Interviewer: The target is a ketosteroid isomerase-like protein, with this sequence: MTEELGVVQDFYAALADRDPAALLGALHEDFVLTLSPGLPLAVDREFRGRESAVANVWGRIPADVELHCEPDRKLPVGPGEFVVLGHYRGDGWSAPFAHVVSMRDGRIGSLRQITDTRSWPDLRAAG

The starting nanobody is: EVQLLESGGGEVQPGGSLRLSCAASGFTFSDYSMSWYRQAPGKQREWVSVIDSGGTTYLAESVKGRFTISRDNAKNTLYLQMSSLRAEDTAVYYCAKSNYPSGSRASSGNLFYWGQGTLVTVKP

Folding the sequences together gives this model.
């Protein structure tokens, strides 16, 4: 539990750092990312493989877009299972999220994102 | 002030090779993870490769086996060796540094930073 919570904490720190190496280090090789339906920029809802998730989701956020993933609470909900509550925040907006995080072999094996997509601005209009 | 200066782009035939360089200054280069991103015409910028301060490397699946990232801390230089180039590799390639030193908690004044880019064109 404590070691796995540390890996979950490292994942959120890596997102804040915009550090792909630290992100990849927290994720299992067979990592699966599942996003909320209806996100403004999402082309797909599921990404298999840690490199795929980094390349197609986190590595596509432009440097000039304010988007911060801010966890508030990390709740252990079973062996290797966490629910993380927090907010996405940008310039003048925020959206709550829950991430359902499952561990695999000491790394994050899956993350399911649930967020209020109605609270997200139209990021395409900014660009 | 952080400066990242990419070079080595140009035109190349399919199957060809290029070596990109990124000269870095204004920060302790050896402490940071360094990345390459690329942006093809009409597309969003995408992550290509990263090397951490300890030399561990990762590559996007689309370039795995074809590209190699490396760094020379004595020269404050990041490299991307590209081989077996394909038309879909045509893009402006950007060097980037992470917000904070590896293993460090947040420190003020250090921000995610991009270079100006270098164009790679793979001709049919």
């Amino acid at each position: 539990m404590t070691e796995e919570l540390g890996v979950v904490q490292d994942f959120y720190a890596a997102l804040a750092d915009r550090d792909p190496a630290a992100l990849l280090g927290a994720l299992h090789e067979d990592f699966v990312l599942t996003l909320s339906p209806g996100l403004p920029l999402a082309v797909d809802r599921e990404f298999r493989g840690r490199e795929s998730a980094v390349a197609n989701v986190w590595g596509r956020i432009p440097a000039d877009v304010e988007l911060h993933c801010e966890p508030d609470r990390k709740l252990p909900v079973g062996p290797g299972e966490f629910v993380v509550l927090g907010h996405y925040r940008g310039d003048g907006w925020s959206a709550p999220f829950a991430h359902v995080v499952s561990m695999r072999d000491g790394r994050i094996g899956s993350l399911r994102q649930i967020t209020d997509t109605r609270s997200w601005p139209d990021l395409r209009a900014a660009g | 002030e952080v400066q990242l200066l990419e070079s080595g782009g140009g035109e190349v035939q399919p199957g060809g090779s290029l070596r990109l360089s990124c000269a870095a200054s204004g920060f302790t280069f050896s402490d940071y993870s360094m990345s390459w991103y690329r942006q093809a015409p009409g597309k969003q910028r995408e992550w290509v490769s990263v090397i951490d301060s300890g030399g561990t490397t990762y590559l996007a699946e689309s370039v795995k086996g074809r590209f190699t990232i490396s760094r020379d801390n004595a020269k404050n230089t990041l490299y991307l060796q590209m081989s077996s180039l394909r038309a879909e590799d045509t893009a402006v390639y950007y060097c980037a540094k992470s917000n904070y030193p590896s293993g460090s908690r947040a420190s003020s004044g250090n921000l995610f930073y991009w270079g100006q880019g270098t164009l790679v064109t793979v001709k049919p």

Designer: Every structure and outcome here comes from computation, with no laboratory measurement behind it.

Interviewer: The first round is S98D. The binder's Ser98, in CDR3, rests against the target's Asp19. What happens?

Designer: The variant ranks worse. It has no reliable pose, so its contacts are unknown, but a negative charge beside the target's Asp19 would plausibly be repelled.

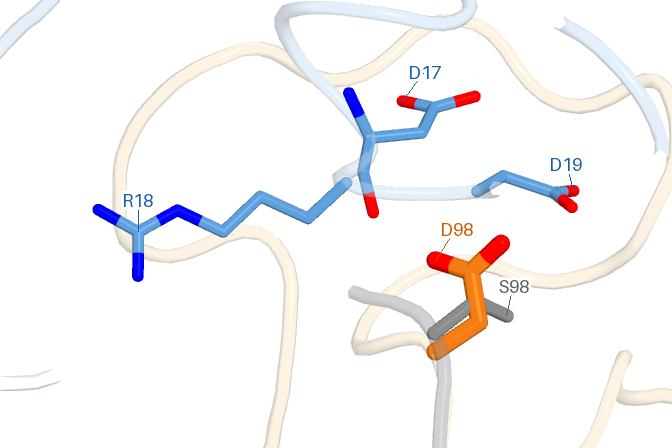
S98D laid onto the earlier pose, with the old side chain in gray, the new one in orange, and the target's Asp17, Arg18 and Asp19 in blue. Throughout, dashed lines are the polar contacts of just the one model drawn; the text counts only contacts that most of the models share.

Interviewer: What about L111P, where the CDR3 leucine has no lasting contact with the target?

Designer: It is predicted to be neutral, and is not kept. Proline makes no lasting contact either, which suggests that this part of the loop tolerates a stiffer backbone without gaining from it.

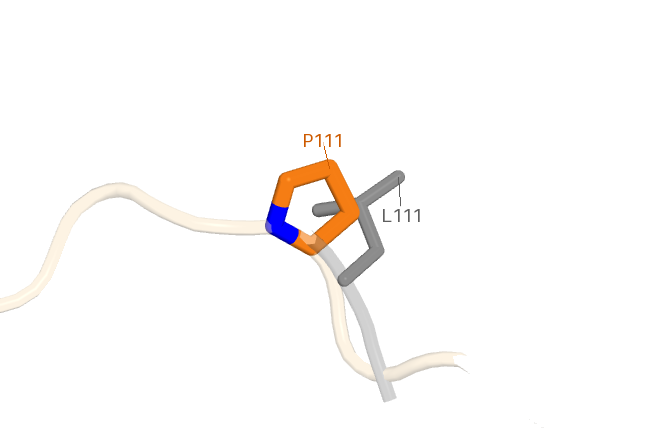
L111P, with no target residue near enough to be drawn.

Interviewer: D52S replaces a CDR2 aspartate that only grazes the target's Ala21. How does it fare?

Designer: Predicted binding is reduced. The variant cannot be placed with confidence, and so faint an original contact does not explain the loss.

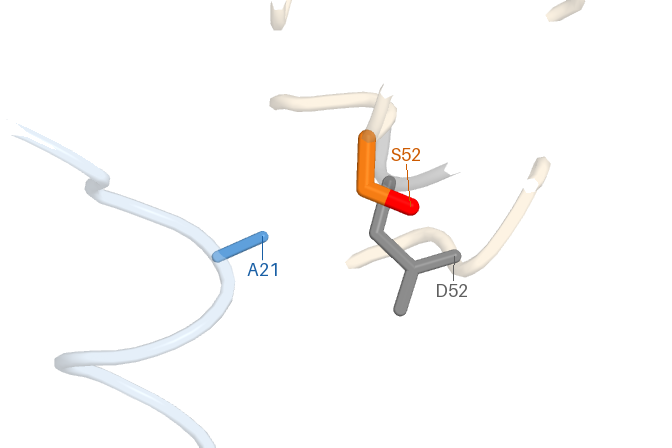
D52S beside the target's Ala21.

Interviewer: S98A returns to the serine lying against the target's Asp19, this time removing its hydroxyl. What is the effect?

Designer: The predicted effect is negative, and no dependable pose emerges. Alanine adds neither charge nor bulk, so repulsion cannot be the whole story at this position. The small polar side chain itself may matter.

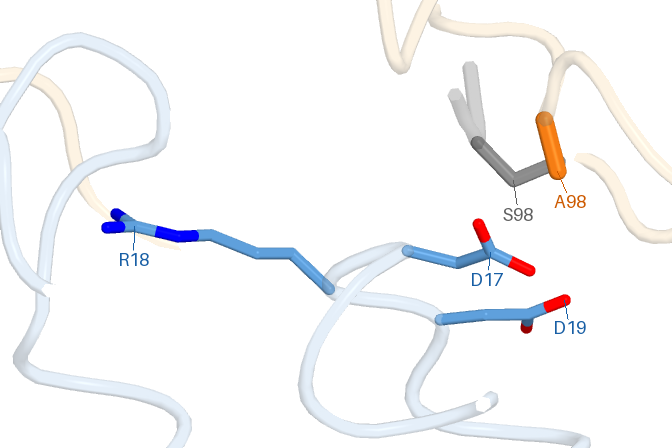
S98A with the target's Asp17, Arg18 and Asp19.

Interviewer: And Y100V, where the CDR3 tyrosine leans on the target's Asp17?

Designer: That ranks worse, with the binder's placement uncertain. A short, branched valine may be unable to cover the surface that the ring reaches, and it offers nothing to a carboxylate.

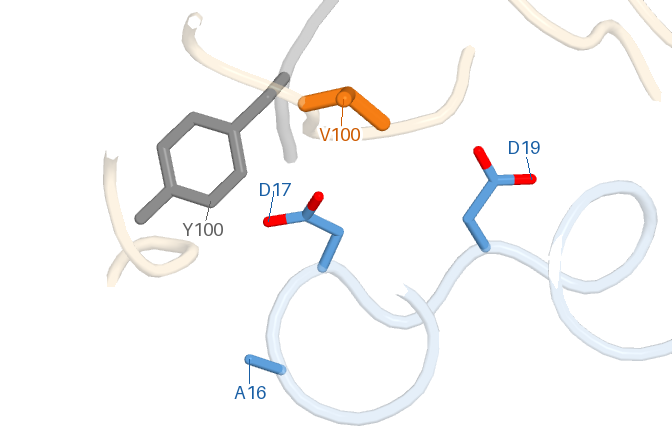
Y100V with the target's Ala16, Asp17 and Asp19.

Interviewer: Y58F takes the hydroxyl off a CDR2 tyrosine that sits against the target's Ala21 and Leu24. Does that matter?

Designer: It is predicted to be deleterious. There is no trustworthy pose to inspect, but since the ring is retained, the hydroxyl's polarity or extra reach probably contributes.

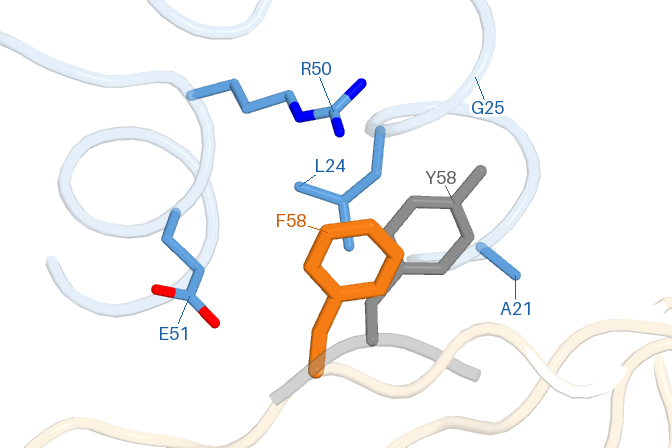
Y58F with the target's Ala21, Leu24, Gly25, Arg50 and Glu51.

Interviewer: The next round pairs Y58Q, at that same tyrosine, with F112D, at a CDR3 phenylalanine touching the target's Arg18. How do they do?

Designer: Together they rank worse, so the starting design remains the parent sequence. No convincing pose is found. Both swaps trade an aromatic packing surface for a smaller polar group, and either or both could be responsible.

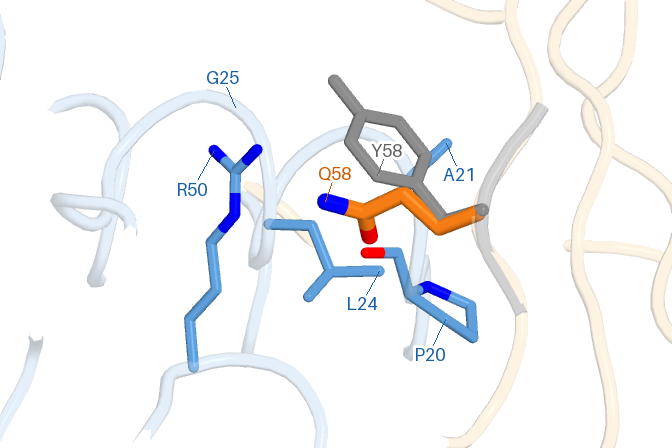
Y58Q laid onto the earlier pose, with the target's Pro20, Ala21, Leu24, Gly25 and Arg50.

Interviewer: Y100R puts arginine in place of the tyrosine against the target's Asp17. What follows?

Designer: Predicted binding is greatly improved, and this becomes the parent sequence. The binder's Arg100 forms a salt bridge with the target's Asp17, while its Ser98 loses its packing against the target's Asp19. The gain likely comes from a long, positively charged side chain meeting an acidic patch.

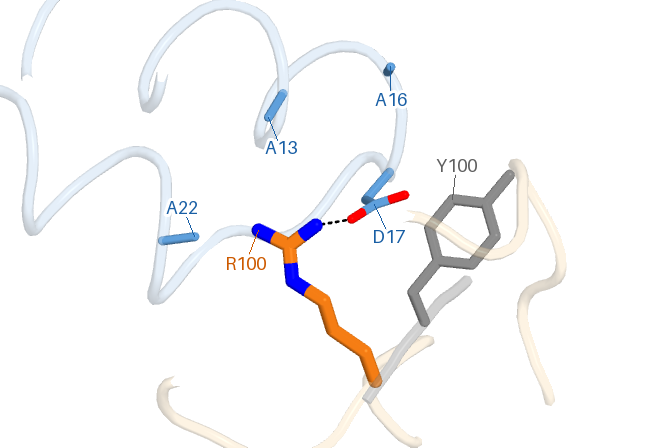
Y100R with the target's Ala13, Ala16, Asp17 and Ala22.

Interviewer: On that background, what does V50T do? The CDR2 valine nestles against the target's Pro20 and Ala21.

Designer: The modelled interface deteriorates sharply. Threonine keeps the contact with the target's Ala21 but loses Pro20. It has nearly the shape of valine, so the likely problem is a hydroxyl replacing a methyl on a nonpolar surface.

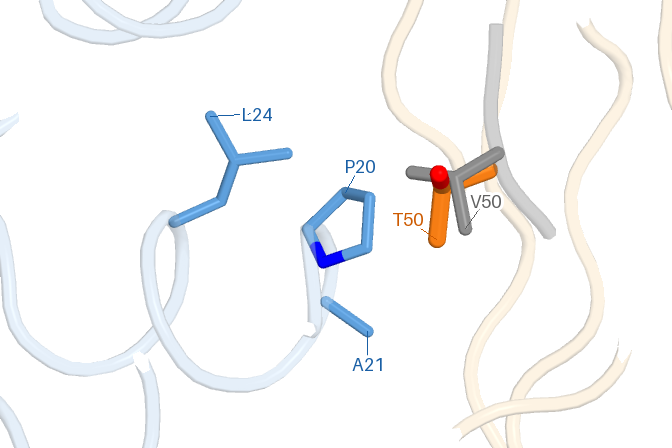
V50T with the target's Pro20, Ala21 and Leu24.

Interviewer: How about A106G, at a CDR3 alanine with no consistent target contact?

Designer: Predicted binding is essentially unchanged, and alanine stays. Glycine just brushes the target's Asp17, apparently too lightly to matter.

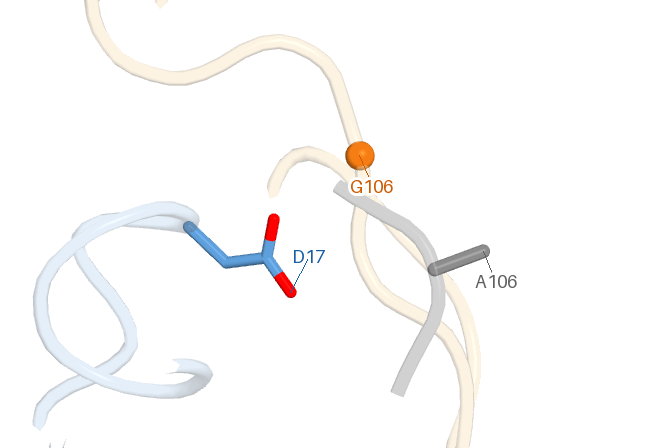
A106G near the target's Asp17, with the old binder laid onto the new pose.

Interviewer: S98K changes the serine that now only skims the target's Asp19. How does lysine rank?

Designer: Far worse, and without a reliable pose. Opposite charges nearby are evidently not enough. With aspartate and alanine also losing, this position seems to need something both small and neutral that can hydrogen bond.

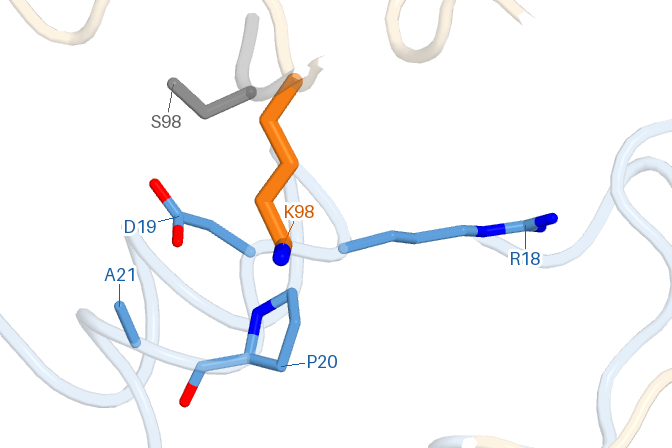
S98K laid onto the earlier pose, with the target's Arg18, Asp19, Pro20 and Ala21.

Interviewer: In the parent sequence, the binder's Tyr58 now lies against the target's Leu24 and Arg50. What about Y58M?

Designer: The predicted effect is strongly negative. The new contacts cannot be read with confidence, but flexible methionine is probably a poor substitute for a broad, rigid ring with a polar edge.

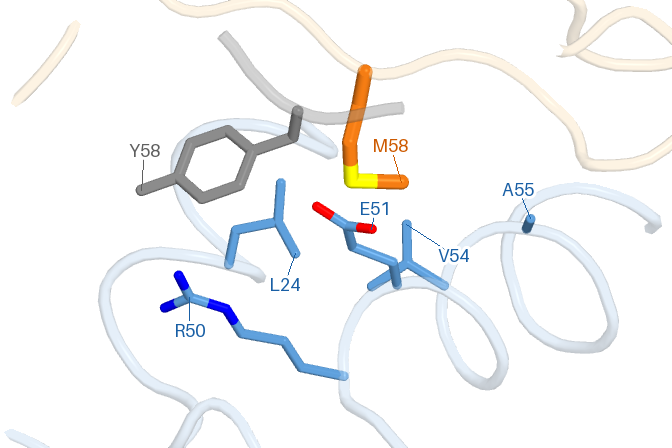
Y58M with the target's Leu24, Arg50, Glu51, Val54 and Ala55.

Interviewer: F112P replaces the phenylalanine, currently against the target's Asp17 and Arg18, with proline. What comes of it?

Designer: The modelled interface improves, and the swap joins Y100R in the parent sequence. Proline retains only the contact with the target's Arg18, but other CDR3 residues gain. Arg100 adds a salt bridge to the target's Asp19, Ser107 meets the target's Ala13, and Ser108 makes a backbone hydrogen bond to the target's Asp17. Proline may hold the loop in a shape that presents these neighbors better.

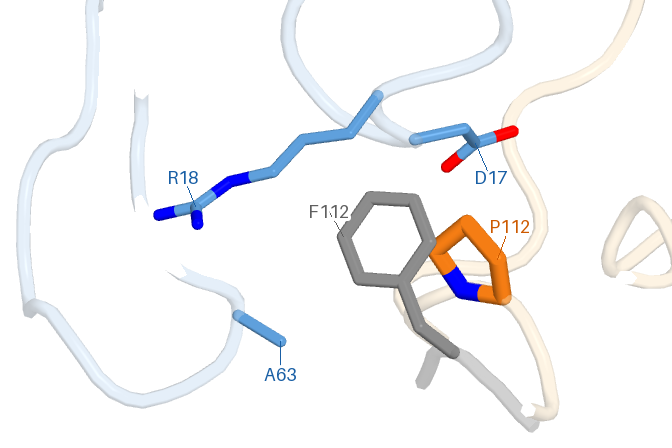
F112P with the target's Asp17, Arg18 and Ala63.

Interviewer: S35I enlarges a CDR1 serine that hardly reaches the target's Pro20. What is the result?

Designer: It ranks worse. Isoleucine does settle against the target's Pro20 and Ala21, and the binder's Tyr37, Val50 and Ser98 pick up contacts too. However, framework Glu46 loses its packing and salt bridge with the target's Arg60, and framework Trp47 loses its backbone hydrogen bond to the target's Gly59. The extra bulk may shift the binder away from interactions worth more than those it gains.

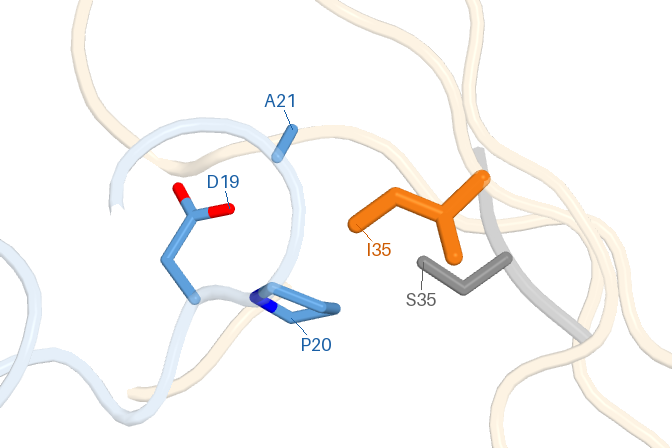
S35I with the target's Asp19, Pro20 and Ala21.

Interviewer: Also in CDR1, Ser33 lightly touches the target's Asp19 and Ala21. What does S33H do?

Designer: Predicted binding is much reduced. Histidine presses on the target's Ala21, but the binder's Arg100 loses its salt bridge to the target's Asp19. The binder's Glu46 and Trp47 also stop packing against the target's Arg60 and Glu51, respectively. A ring here probably acts as a wedge, disturbing contacts well beyond its own site.

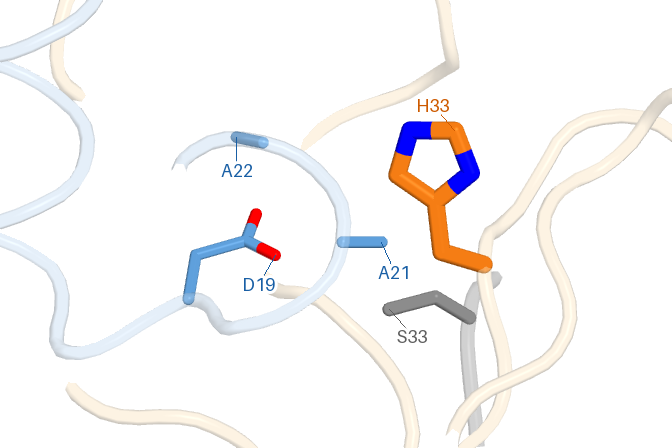
S33H with the target's Asp19, Ala21 and Ala22.

Interviewer: Y58W and R100F come together. The tyrosine contacts the target's Leu24 and Arg50, and the arginine bridges to its Asp17 and Asp19. How does the pair fare?

Designer: The pair is predicted to be beneficial, and both swaps are kept. The binder's Trp58 spreads over the target's Ala21, Leu24 and Glu51, while its Phe100 gives up the salt bridges and merely grazes the target's Asp17. Framework Tyr37 and Gln44 now touch the target's Ile61, and framework Arg45 forms a backbone-to-backbone hydrogen bond with it. The binder's Glu46 and Trp114 lose packing against the target's Arg60 and Ala63, respectively.

The larger ring and new framework contacts may outweigh the lost charge pairs, but neither swap can be credited alone.

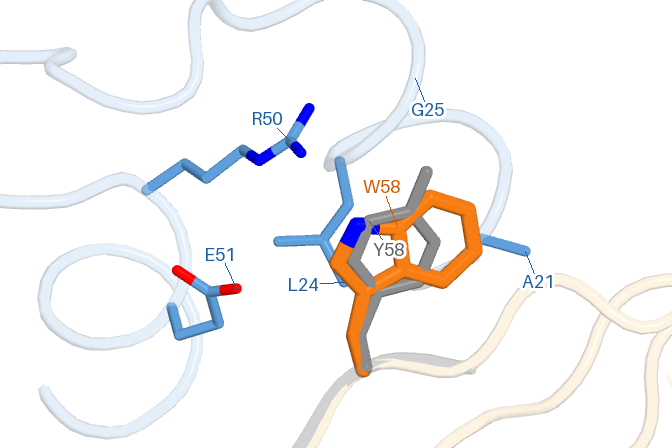
Y58W with the target's Ala21, Leu24, Gly25, Arg50 and Glu51.

Interviewer: Which design is best overall?

Designer: That one, carrying Y58W, Y100F and F112P relative to the start. It ranks far better than the starting design, with a confidently predicted interface. Its sequence is: EVQLLESGGGEVQPGGSLRLSCAASGFTFSDYSMSWYRQAPGKQREWVSVIDSGGTTWLAESVKGRFTISRDNAKNTLYLQMSSLRAEDTAVYYCAKSNFPSGSRASSGNLPYWGQGTLVTVKP

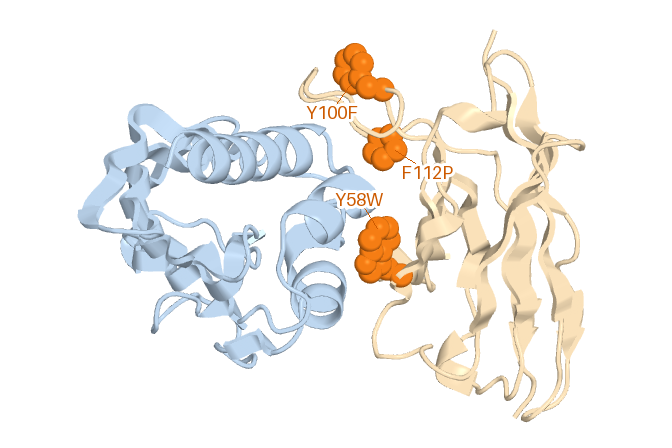
The whole final complex, with the target in pale blue, the binder in pale orange, and side chains that differ from the start as orange spheres.

Interviewer: So what does this target want from a binder?

Designer: The predictions favor nonpolar cover for the target's Pro20, Ala21 and Leu24, supplied by the binder's Trp47, Val50 and a large aromatic with a polar group at position 58. The framework also anchors the target's loop from Gly59 to Ile61, through packing, backbone hydrogen bonds and a salt bridge from the binder's Glu46.

In CDR3, they favor proline at 112 against the target's Arg18, with the binder's Ser108 and Gly109 hydrogen bonding to the target's Asp17, and the binder's Arg105 pairing with the target's Asp10. At binder position 100, arginine is favored on its own, whereas phenylalanine is supported only alongside Trp58.

On the binder, the predictions argue against extra bulk at 33 or 35, a polar group at 50, valine at 100, and replacing Asp52 or Ser98. A new local contact is a poor trade when established ones elsewhere are lost with too little in return.